The target is a metallopeptidase domain-containing protein from a marine sediment metagenome.

Target sequence: MKILAKIPSQIKIGALRANVTIVPYIHADDNFRGLFNQRTEELQIDNQLGGRARDMTFLHEILHMIAINYELGENESDVSRLANGIFEFLYYGLGIELDWSDISGTP

Starting minibinder sequence: MSKKEKYEAKLDYYADKLFELLKGEKNKEKTYYGMLIALIFLAIMKQHPEKAEEIIDILIEAFKKVFEPETLEKVKEILKEMLDELKKIQ

The predicted pose of the binder on its target:
């Protein structure tokens, strides 16, 4: 397998929108993080991330968008656990790979 | 409307129905997990309309691991109706 799932440059979840970009500095202290900013409608991924770390960080930020839009509440540890589990299911279980080729700033 | 626009409009319509059902699930973690799984697979169906039936089958199998039988049957009804409507466009 398999299927390349292309990351869209704009994400829509209910009323939320996010422009997806890879940028040089989000979390200088953490180094490998993402950020969904509801006010600016930006979903940013650190350009130092590669491979699985980038994919899992993207899923992590998507989970925050879902939690916000549907008022589910969130716990960072639970979101990380879910993002890791979904990544493993997609990649190892189904052979689905995230394709970042359309995203601005992709190294 | 083009075939692509009809397909995406139907997919959005059934996605909304599915998410309203999932929002009603009492267990928050199941709701969270189900919505993320659904979002990912619906996005893949937009990109690969020719694989819609295969993807819906996989989605149903994933949801069997998450939901109680009553909820699962309602989810299956929505997904099967969606597949039937999507096939009419293809």
């Amino acid at each position: 397998m398999k299927i390349l799932a292309k990351i869209p440059s704009q994400i829509k979840i209910g009323a939320l929108r996010a422009n997806v970009t890879i940028v040089p500095y989000i979390h200088a202290d953490d180094n490998f993080r993402g950020l969904f900013n509801q006010r600016t409608e930006e979903l940013q991924i650190d350009n130092q991330l590669g491979g699985r770390a980038r994919d899992m960080t993207f899923l992590h930020e998507i989970l925050h968008m879902i939690a916000i839009n549907y008022e589910l509440g969130e716990n960072e540890s639970d979101v990380s656990r879910l993002a890791n589990g979904i990544f493993e299911f997609l990649y190892y279980g189904l052979g689905i790979e995230l394709d970042w080729s359309d995203i601005s700033g992709t190294p | 409307m083009s075939k692509k626009e009809k397909y995406e409009a139907k997919l959005d319509y059934y996605a909304d129905k599915l998410f309203e059902l999932l929002k009603g699930e009492k267990n928050k973690e199941k709701t969270y997990y189900g919505m993320l799984i659904a979002l990912i697979f619906l996005a893949i169906m937009k990109q690969h309309p020719e694989k819609a039936e295969e993807i819906i089958d996989i989605l149903i199998e994933a949801f069997k691991k998450v939901f109680e039988p009553e909820t699962l049957e309602k989810v299956k009804e929505i997904l099967k109706e969606m597949l039937d409507e999507l096939k009419k466009i293809q």

All structures and binding effects described here are computed predictions, not laboratory measurements.

## Candidate 1: Ala62

With binder alanine 62 changed to leucine, predicted binding is weaker than for the template, the best design so far (here, the starting sequence). Ala62, in helix 3, rests against target Phe89, whereas the leucine variant cannot be placed reliably on the target. The site may lack room for a larger side chain.

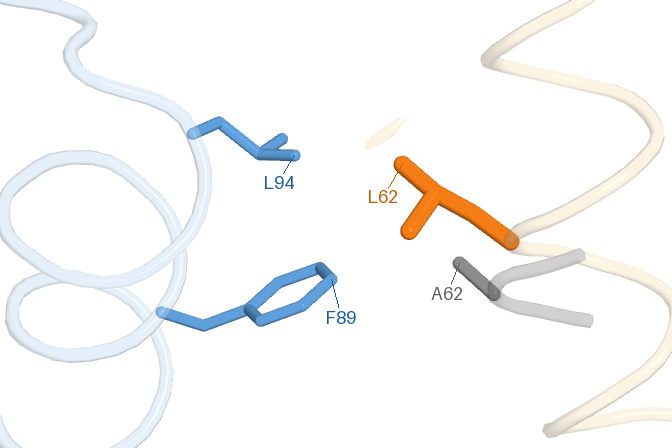
Alanine 62 to leucine, with the old side chain gray, the new one orange, and target Phe89 and Leu94 blue. Here and below, any dashes link polar atoms that lie close in one sampled model; some don't hold up in repeat predictions, and the text doesn't count them.

## Candidate 2: Tyr32 and Ile40

Changing tyrosine 32 to valine and isoleucine 40 to threonine within binder helix 2 strongly disfavors predicted binding. Tyr32 covers target Leu63, Ile66, Ala67, Leu72 and Leu82, while Ile40 meets target Leu90. No dependable complex emerges. Both replacements remove nonpolar surface, so either could be responsible.

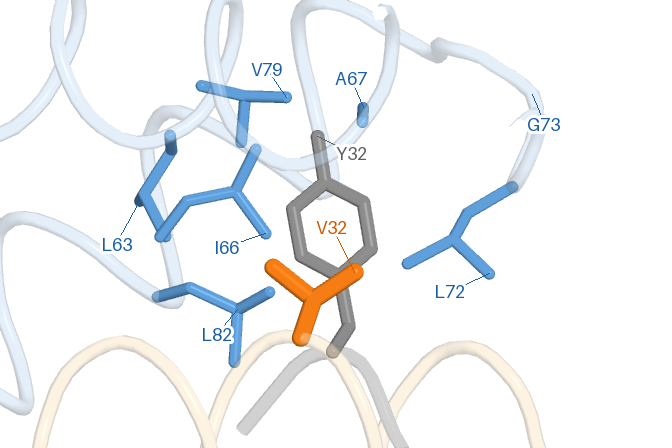
Tyrosine 32 to valine near target Leu63, Leu72 and Leu82.

## Candidate 3: Tyr32 and His48

If tyrosine 32 is changed to arginine and histidine 48 to leucine, binding is expected to be much poorer. The binder's placement becomes uncertain. Arginine would bring charge into the hydrophobic patch under Tyr32, and a leucine side chain cannot hydrogen-bond where His48, in a binder loop, bonds to the backbone of target Leu4. The two effects cannot be separated.

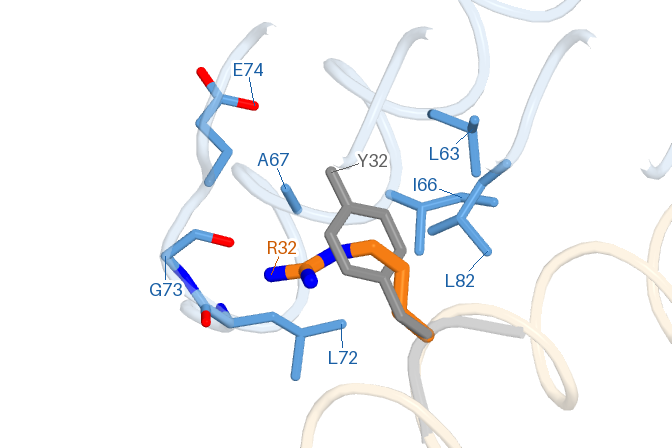
Tyrosine 32 to arginine, overlaid on the template's pose, near target Leu63, Leu72 and Leu82.

## Candidate 4: Gln47

With glutamine 47 changed to arginine, the binder's predicted affinity falls sharply. Gln47, at the end of helix 2, lies against target strand residues Ala5 and Lys6 and hydrogen-bonds to the latter's backbone. The variant docks unconvincingly, perhaps because arginine is too long to preserve that geometry.

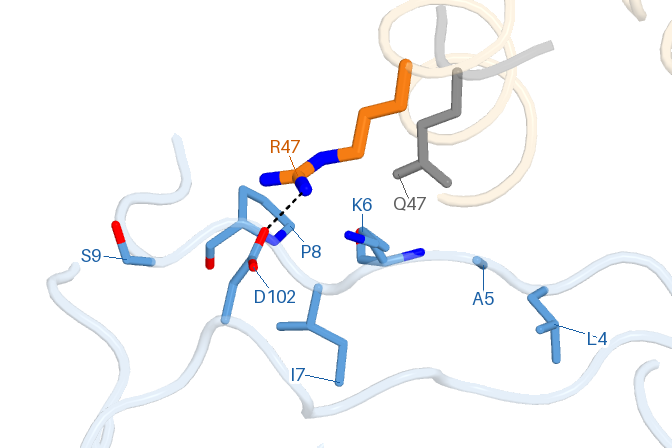
Glutamine 47 to arginine near target Ala5, Lys6 and Pro8.

## Candidate 5: Leu39

For the leucine 39 to phenylalanine variant, the computed result is a gain in binding over the template. Leu39, in helix 2, touches target Ile13 and Ile66; the ring keeps Ile13 and trades Ile66 for Ile11 and Ile62. It plausibly fills the space between the target's strand and helix better. Elsewhere, binder Ile40 gains target Leu59 and binder Ile58 gains target Met1, while binder Tyr33 loses target Leu82. This candidate becomes the template.

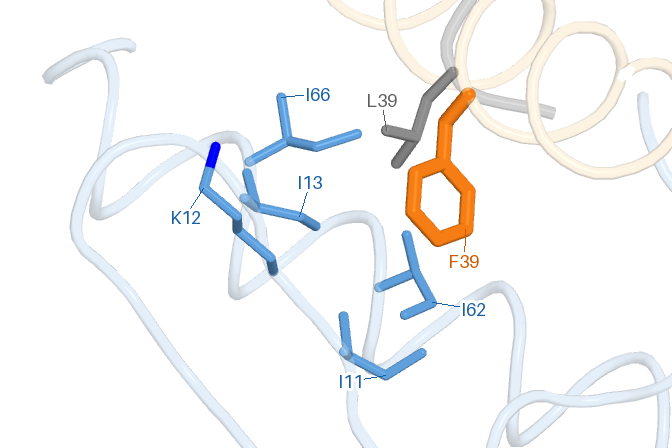
Leucine 39 to phenylalanine among target Ile11, Ile13, Ile62 and Ile66.

## Candidate 6: Gln47

In this model, changing glutamine 47 to phenylalanine appears to leave the binder far worse at binding, with no trustworthy bound arrangement. The ring cannot reproduce glutamine's hydrogen bond to the backbone of target Lys6, which may explain the loss.

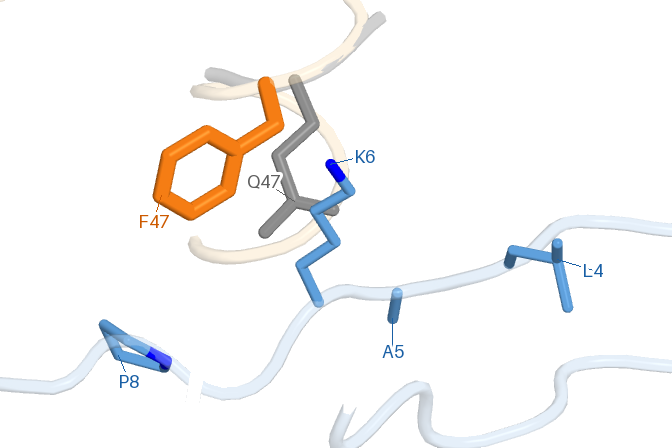
Glutamine 47 to phenylalanine, overlaid on the template's pose, near target Ala5 and Lys6.

## Candidate 7: Gln47

With glutamine 47 changed to glutamate, predicted binding is weaker than for the template. Glutamate still touches target Lys6, but the backbone hydrogen bond disappears. Binder Ile37, Ile40 and Lys51 also lose target Ile86, Leu59 and Ile3, respectively. Glutamate has glutamine's shape without its amide hydrogens, suggesting that this position needs a hydrogen-bond donor.

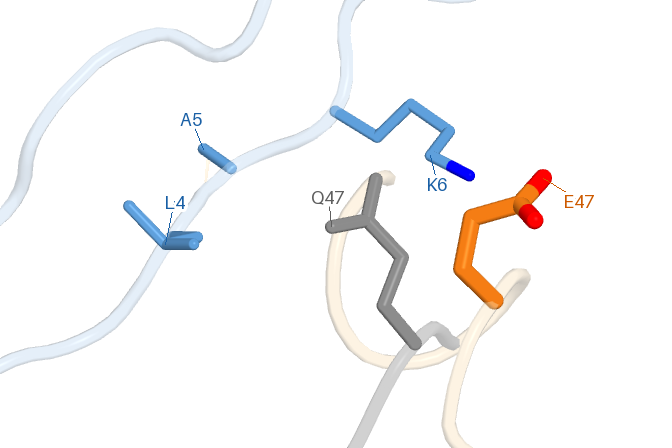
Glutamine 47 to glutamate beside target Leu4, Ala5 and Lys6.

## Candidate 8: Leu36

Changing leucine 36 to arginine within binder helix 2 heavily disfavors modelled binding. Leu36 nestles among target Leu59, Ile62, Leu63, Ile66 and Ile86, and the variant finds no reliable fit. Burying a charge among these nonpolar side chains is probably too costly.

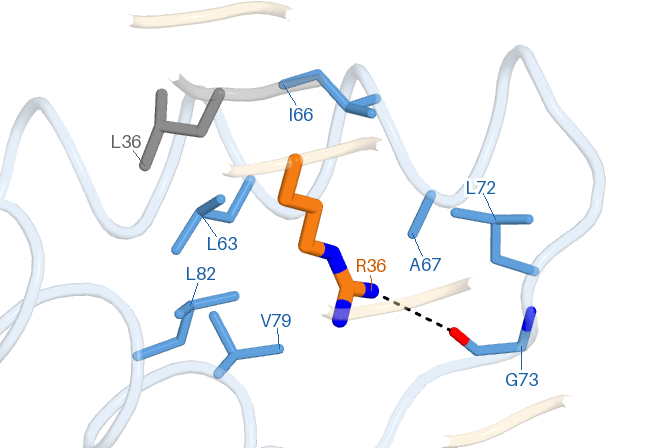
Leucine 36 to arginine with target Leu63, Ile66 and Leu82.

## Candidate 9: Ile44 and Gln47

If isoleucine 44 and glutamine 47 are both changed to leucine, binding is expected to be much poorer. Binder Ile44 sits against target Ile3, Ala5 and Ile96, and the new complex is too uncertain to interpret. Leu47 lacks an amide to bond with target Lys6, but altered branching at binder position 44 could also contribute.

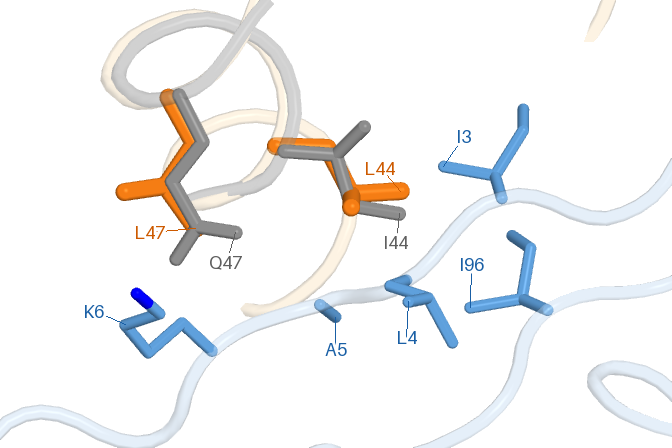
Isoleucine 44 and glutamine 47 to leucine near target Ile3, Ala5, Lys6 and Ile96.

## Candidate 10: Phe63

With phenylalanine 63 changed to leucine, predicted affinity stays about where it was. Neither residue at this helix 3 position touches the target consistently, which may explain the tolerance, although binder Ile37 loses target Ile86 and binder Lys51 loses target Ile3. The template keeps Phe63.

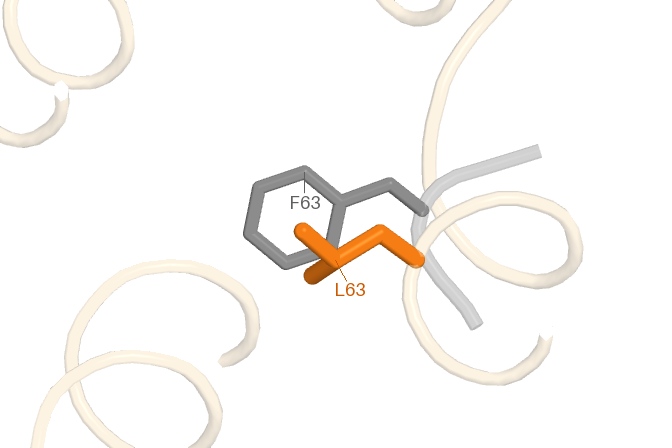
Phenylalanine 63 to leucine, with no target residue close enough to draw.

## Candidate 11: Ile58

For the isoleucine 58 to phenylalanine variant, the computed result is a loss of binding relative to the template. Ile58, in helix 3, contacts target Met1 and Leu94. The variant's position is unresolved, so crowding by the rigid ring is only a possible cause.

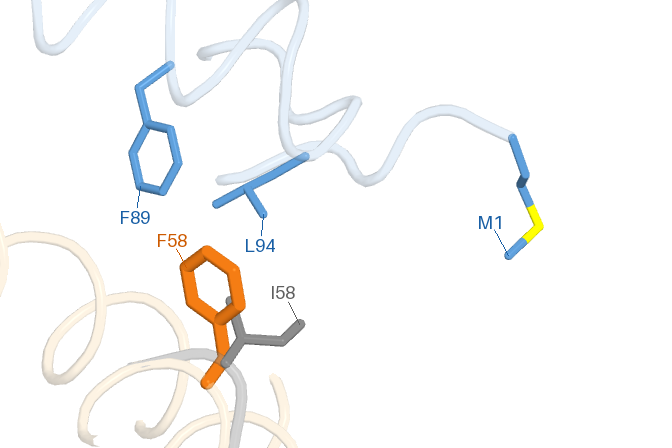
Isoleucine 58 to phenylalanine near target Met1, Phe89 and Leu94.

## Candidate 12: Ile37

In this model, changing isoleucine 37 to methionine appears to leave the binder far better at binding. Both side chains reach from helix 2 to target Ile86 and Phe89, so their partners alone do not explain the gain. Flexible, unbranched methionine may fit them more closely. Binder Tyr32 and His48 pick up target Glu74 and Ile3, respectively, while binder Glu29 loses target Leu82. Met37 joins the template.

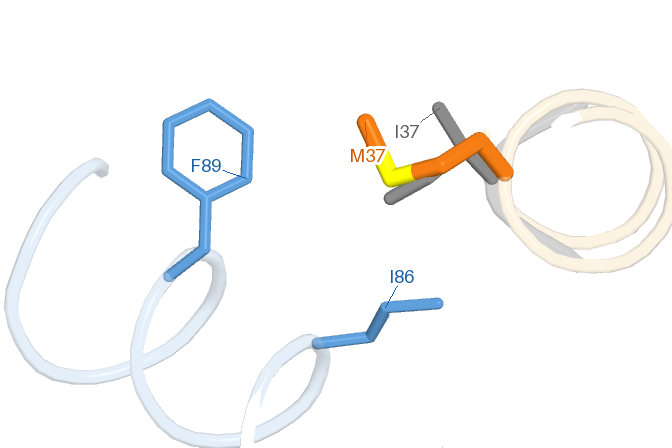
Isoleucine 37 to methionine beside target Ile86 and Phe89.

## Candidate 13: Ala15 and Phe19

With alanine 15 changed to glutamine and phenylalanine 19 to leucine, both in helix 1, predicted binding is stronger than for the template. Ala15 has no lasting contact, whereas Gln15 hydrogen-bonds to the backbone of target Lys12. Leu19 retains phenylalanine's contact with target Tyr70, which binder Glu20 now also touches. Binder Met35 gains target Leu72, and binder Glu54 loses target Met1. The new bond may help, but neither replacement is tested alone. Both are carried forward.

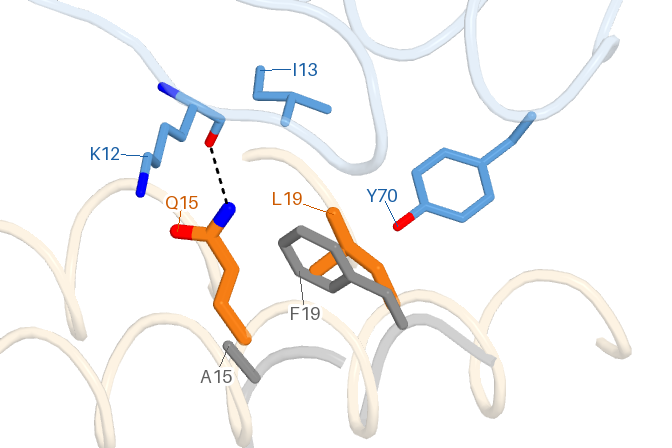
Alanine 15 to glutamine and phenylalanine 19 to leucine near target Lys12, Ile13 and Tyr70.

## Candidate 14: Tyr32 and Gln47

Changing tyrosine 32 to valine and glutamine 47 to glutamate within the binding region strongly disfavors predicted binding, leaving no credible complex. In the template, these residues hydrogen-bond to the backbones of target Gly73 and Lys6, respectively. Glutamate alone is less damaging on an earlier template, hinting that short valine adds to the harm.

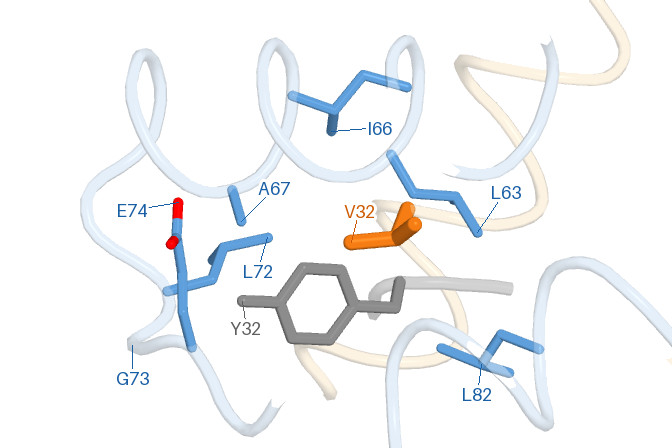
Tyrosine 32 to valine near target Leu63, Leu72 and Gly73.

## Candidate 15: Tyr32 and Ala43

If tyrosine 32 is changed to leucine and alanine 43 to methionine, binding is expected to be better. Leu32 gives up target Gly73, including the hydrogen bond, but still covers target Leu63, Ala67, Leu72 and Leu82. Farther along helix 2, Met43 reaches target Pro8, where alanine has no stable contact. Binder Glu54 also regains target Met1. Nonpolar coverage seems to matter more than tyrosine's bond, though the credit cannot be divided. Both replacements enter the template.

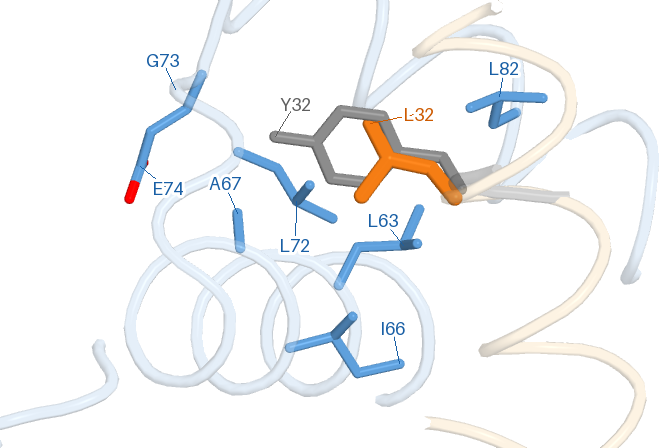
Tyrosine 32 to leucine among target Leu63, Ala67, Leu72 and Leu82.

## Candidate 16: Met35 and Glu54

With methionine 35 changed to leucine and glutamate 54 to asparagine, predicted affinity falls. In helix 2, Leu35 keeps target Ile66 and Tyr70 but loses Leu72. In helix 3, Asn54 only grazes glutamate's partner, target Met1. Shorter reach at either position may outweigh the contact binder Leu36 gains with target Ile66.

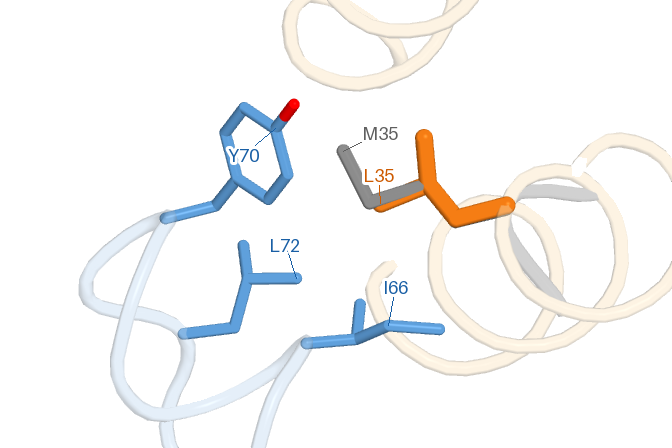
Methionine 35 to leucine near target Ile66, Tyr70 and Leu72.

## Candidate 17: Lys28 and Glu29

For the variant changing lysine 28 to glutamate and glutamate 29 to glutamine, early in helix 2, computed binding is roughly on par with the template. Position 28 swaps contact with target Leu72 for a hydrogen bond to the backbone of target Gly73. Position 29 leaves target Leu82 and a salt bridge with target Arg81 to hydrogen-bond with target Asp78. The exchanges may cancel, and the template stands.

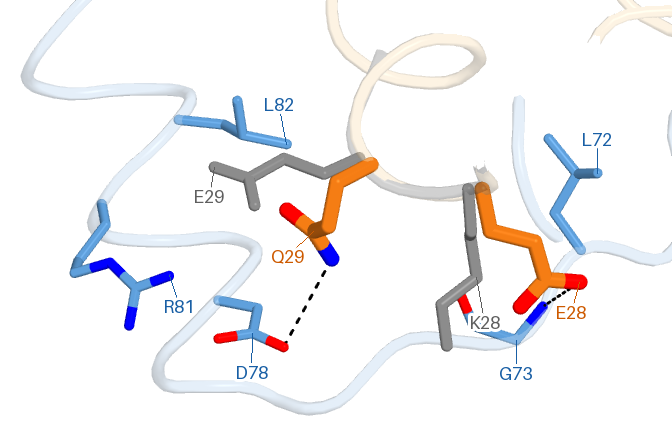
Lysine 28 to glutamate and glutamate 29 to glutamine near target Gly73, Asp78 and Arg81.

## Candidate 18: Lys28

In this model, changing lysine 28 to arginine appears to leave the binder no better or worse at binding. Lysine leans on target Leu72, while arginine hydrogen-bonds to the backbones of target Leu72 and Gly73 and forms a salt bridge with target Asp78. These bonds may merely repay the cost of shedding water. Lys28 stays.

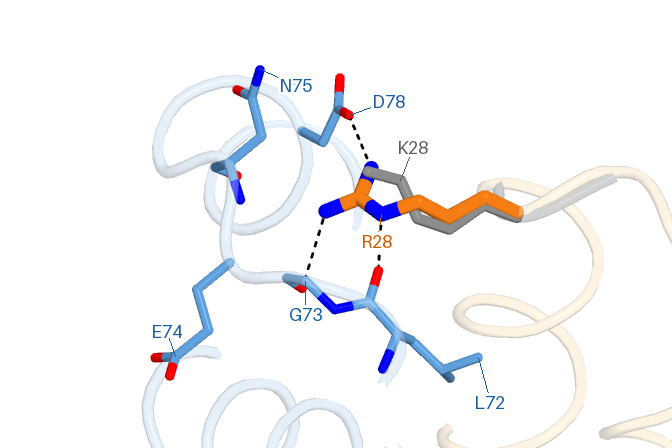
Lysine 28 to arginine near target Leu72, Gly73 and Asp78.

## What the predictions favor

Candidate 15 is the best overall, with far better predicted binding than the start. It carries Gln15, Leu19, Leu32, Met37, Phe39 and Met43.

Final sequence: MSKKEKYEAKLDYYQDKLLELLKGEKNKEKTLYGMLMAFIFLMIMKQHPEKAEEIIDILIEAFKKVFEPETLEKVKEILKEMLDELKKIQ

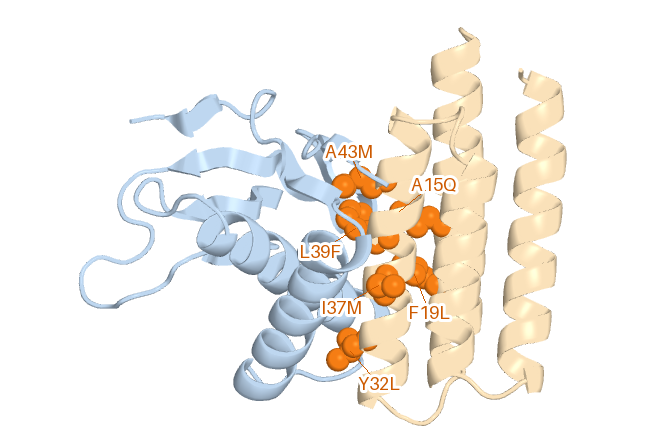
The final complex, with the target pale blue, the binder pale orange, and side chains that differ from the start as orange spheres.

The predictions favor a broad hydrophobic face on binder helix 2: leucine at 32 and 36, methionine at 35, 37 and 43, phenylalanine at 39, and isoleucine at 40 and 44. Of the gains, only Met37 and Phe39 are demonstrated individually. Around this face, the favored design bonds to the target's strand backbone through Gln15 and Gln47, and every candidate replacing Gln47 fares worse.

The predictions argue against charge within the hydrophobic face, particularly at binder position 36, and against extra bulk at 58 and 62. Paired replacements also caution against shrinking 32 to valine or shortening 35, 40 or 54. Additional polar bonds around 28 and 29 bring no clear predicted benefit.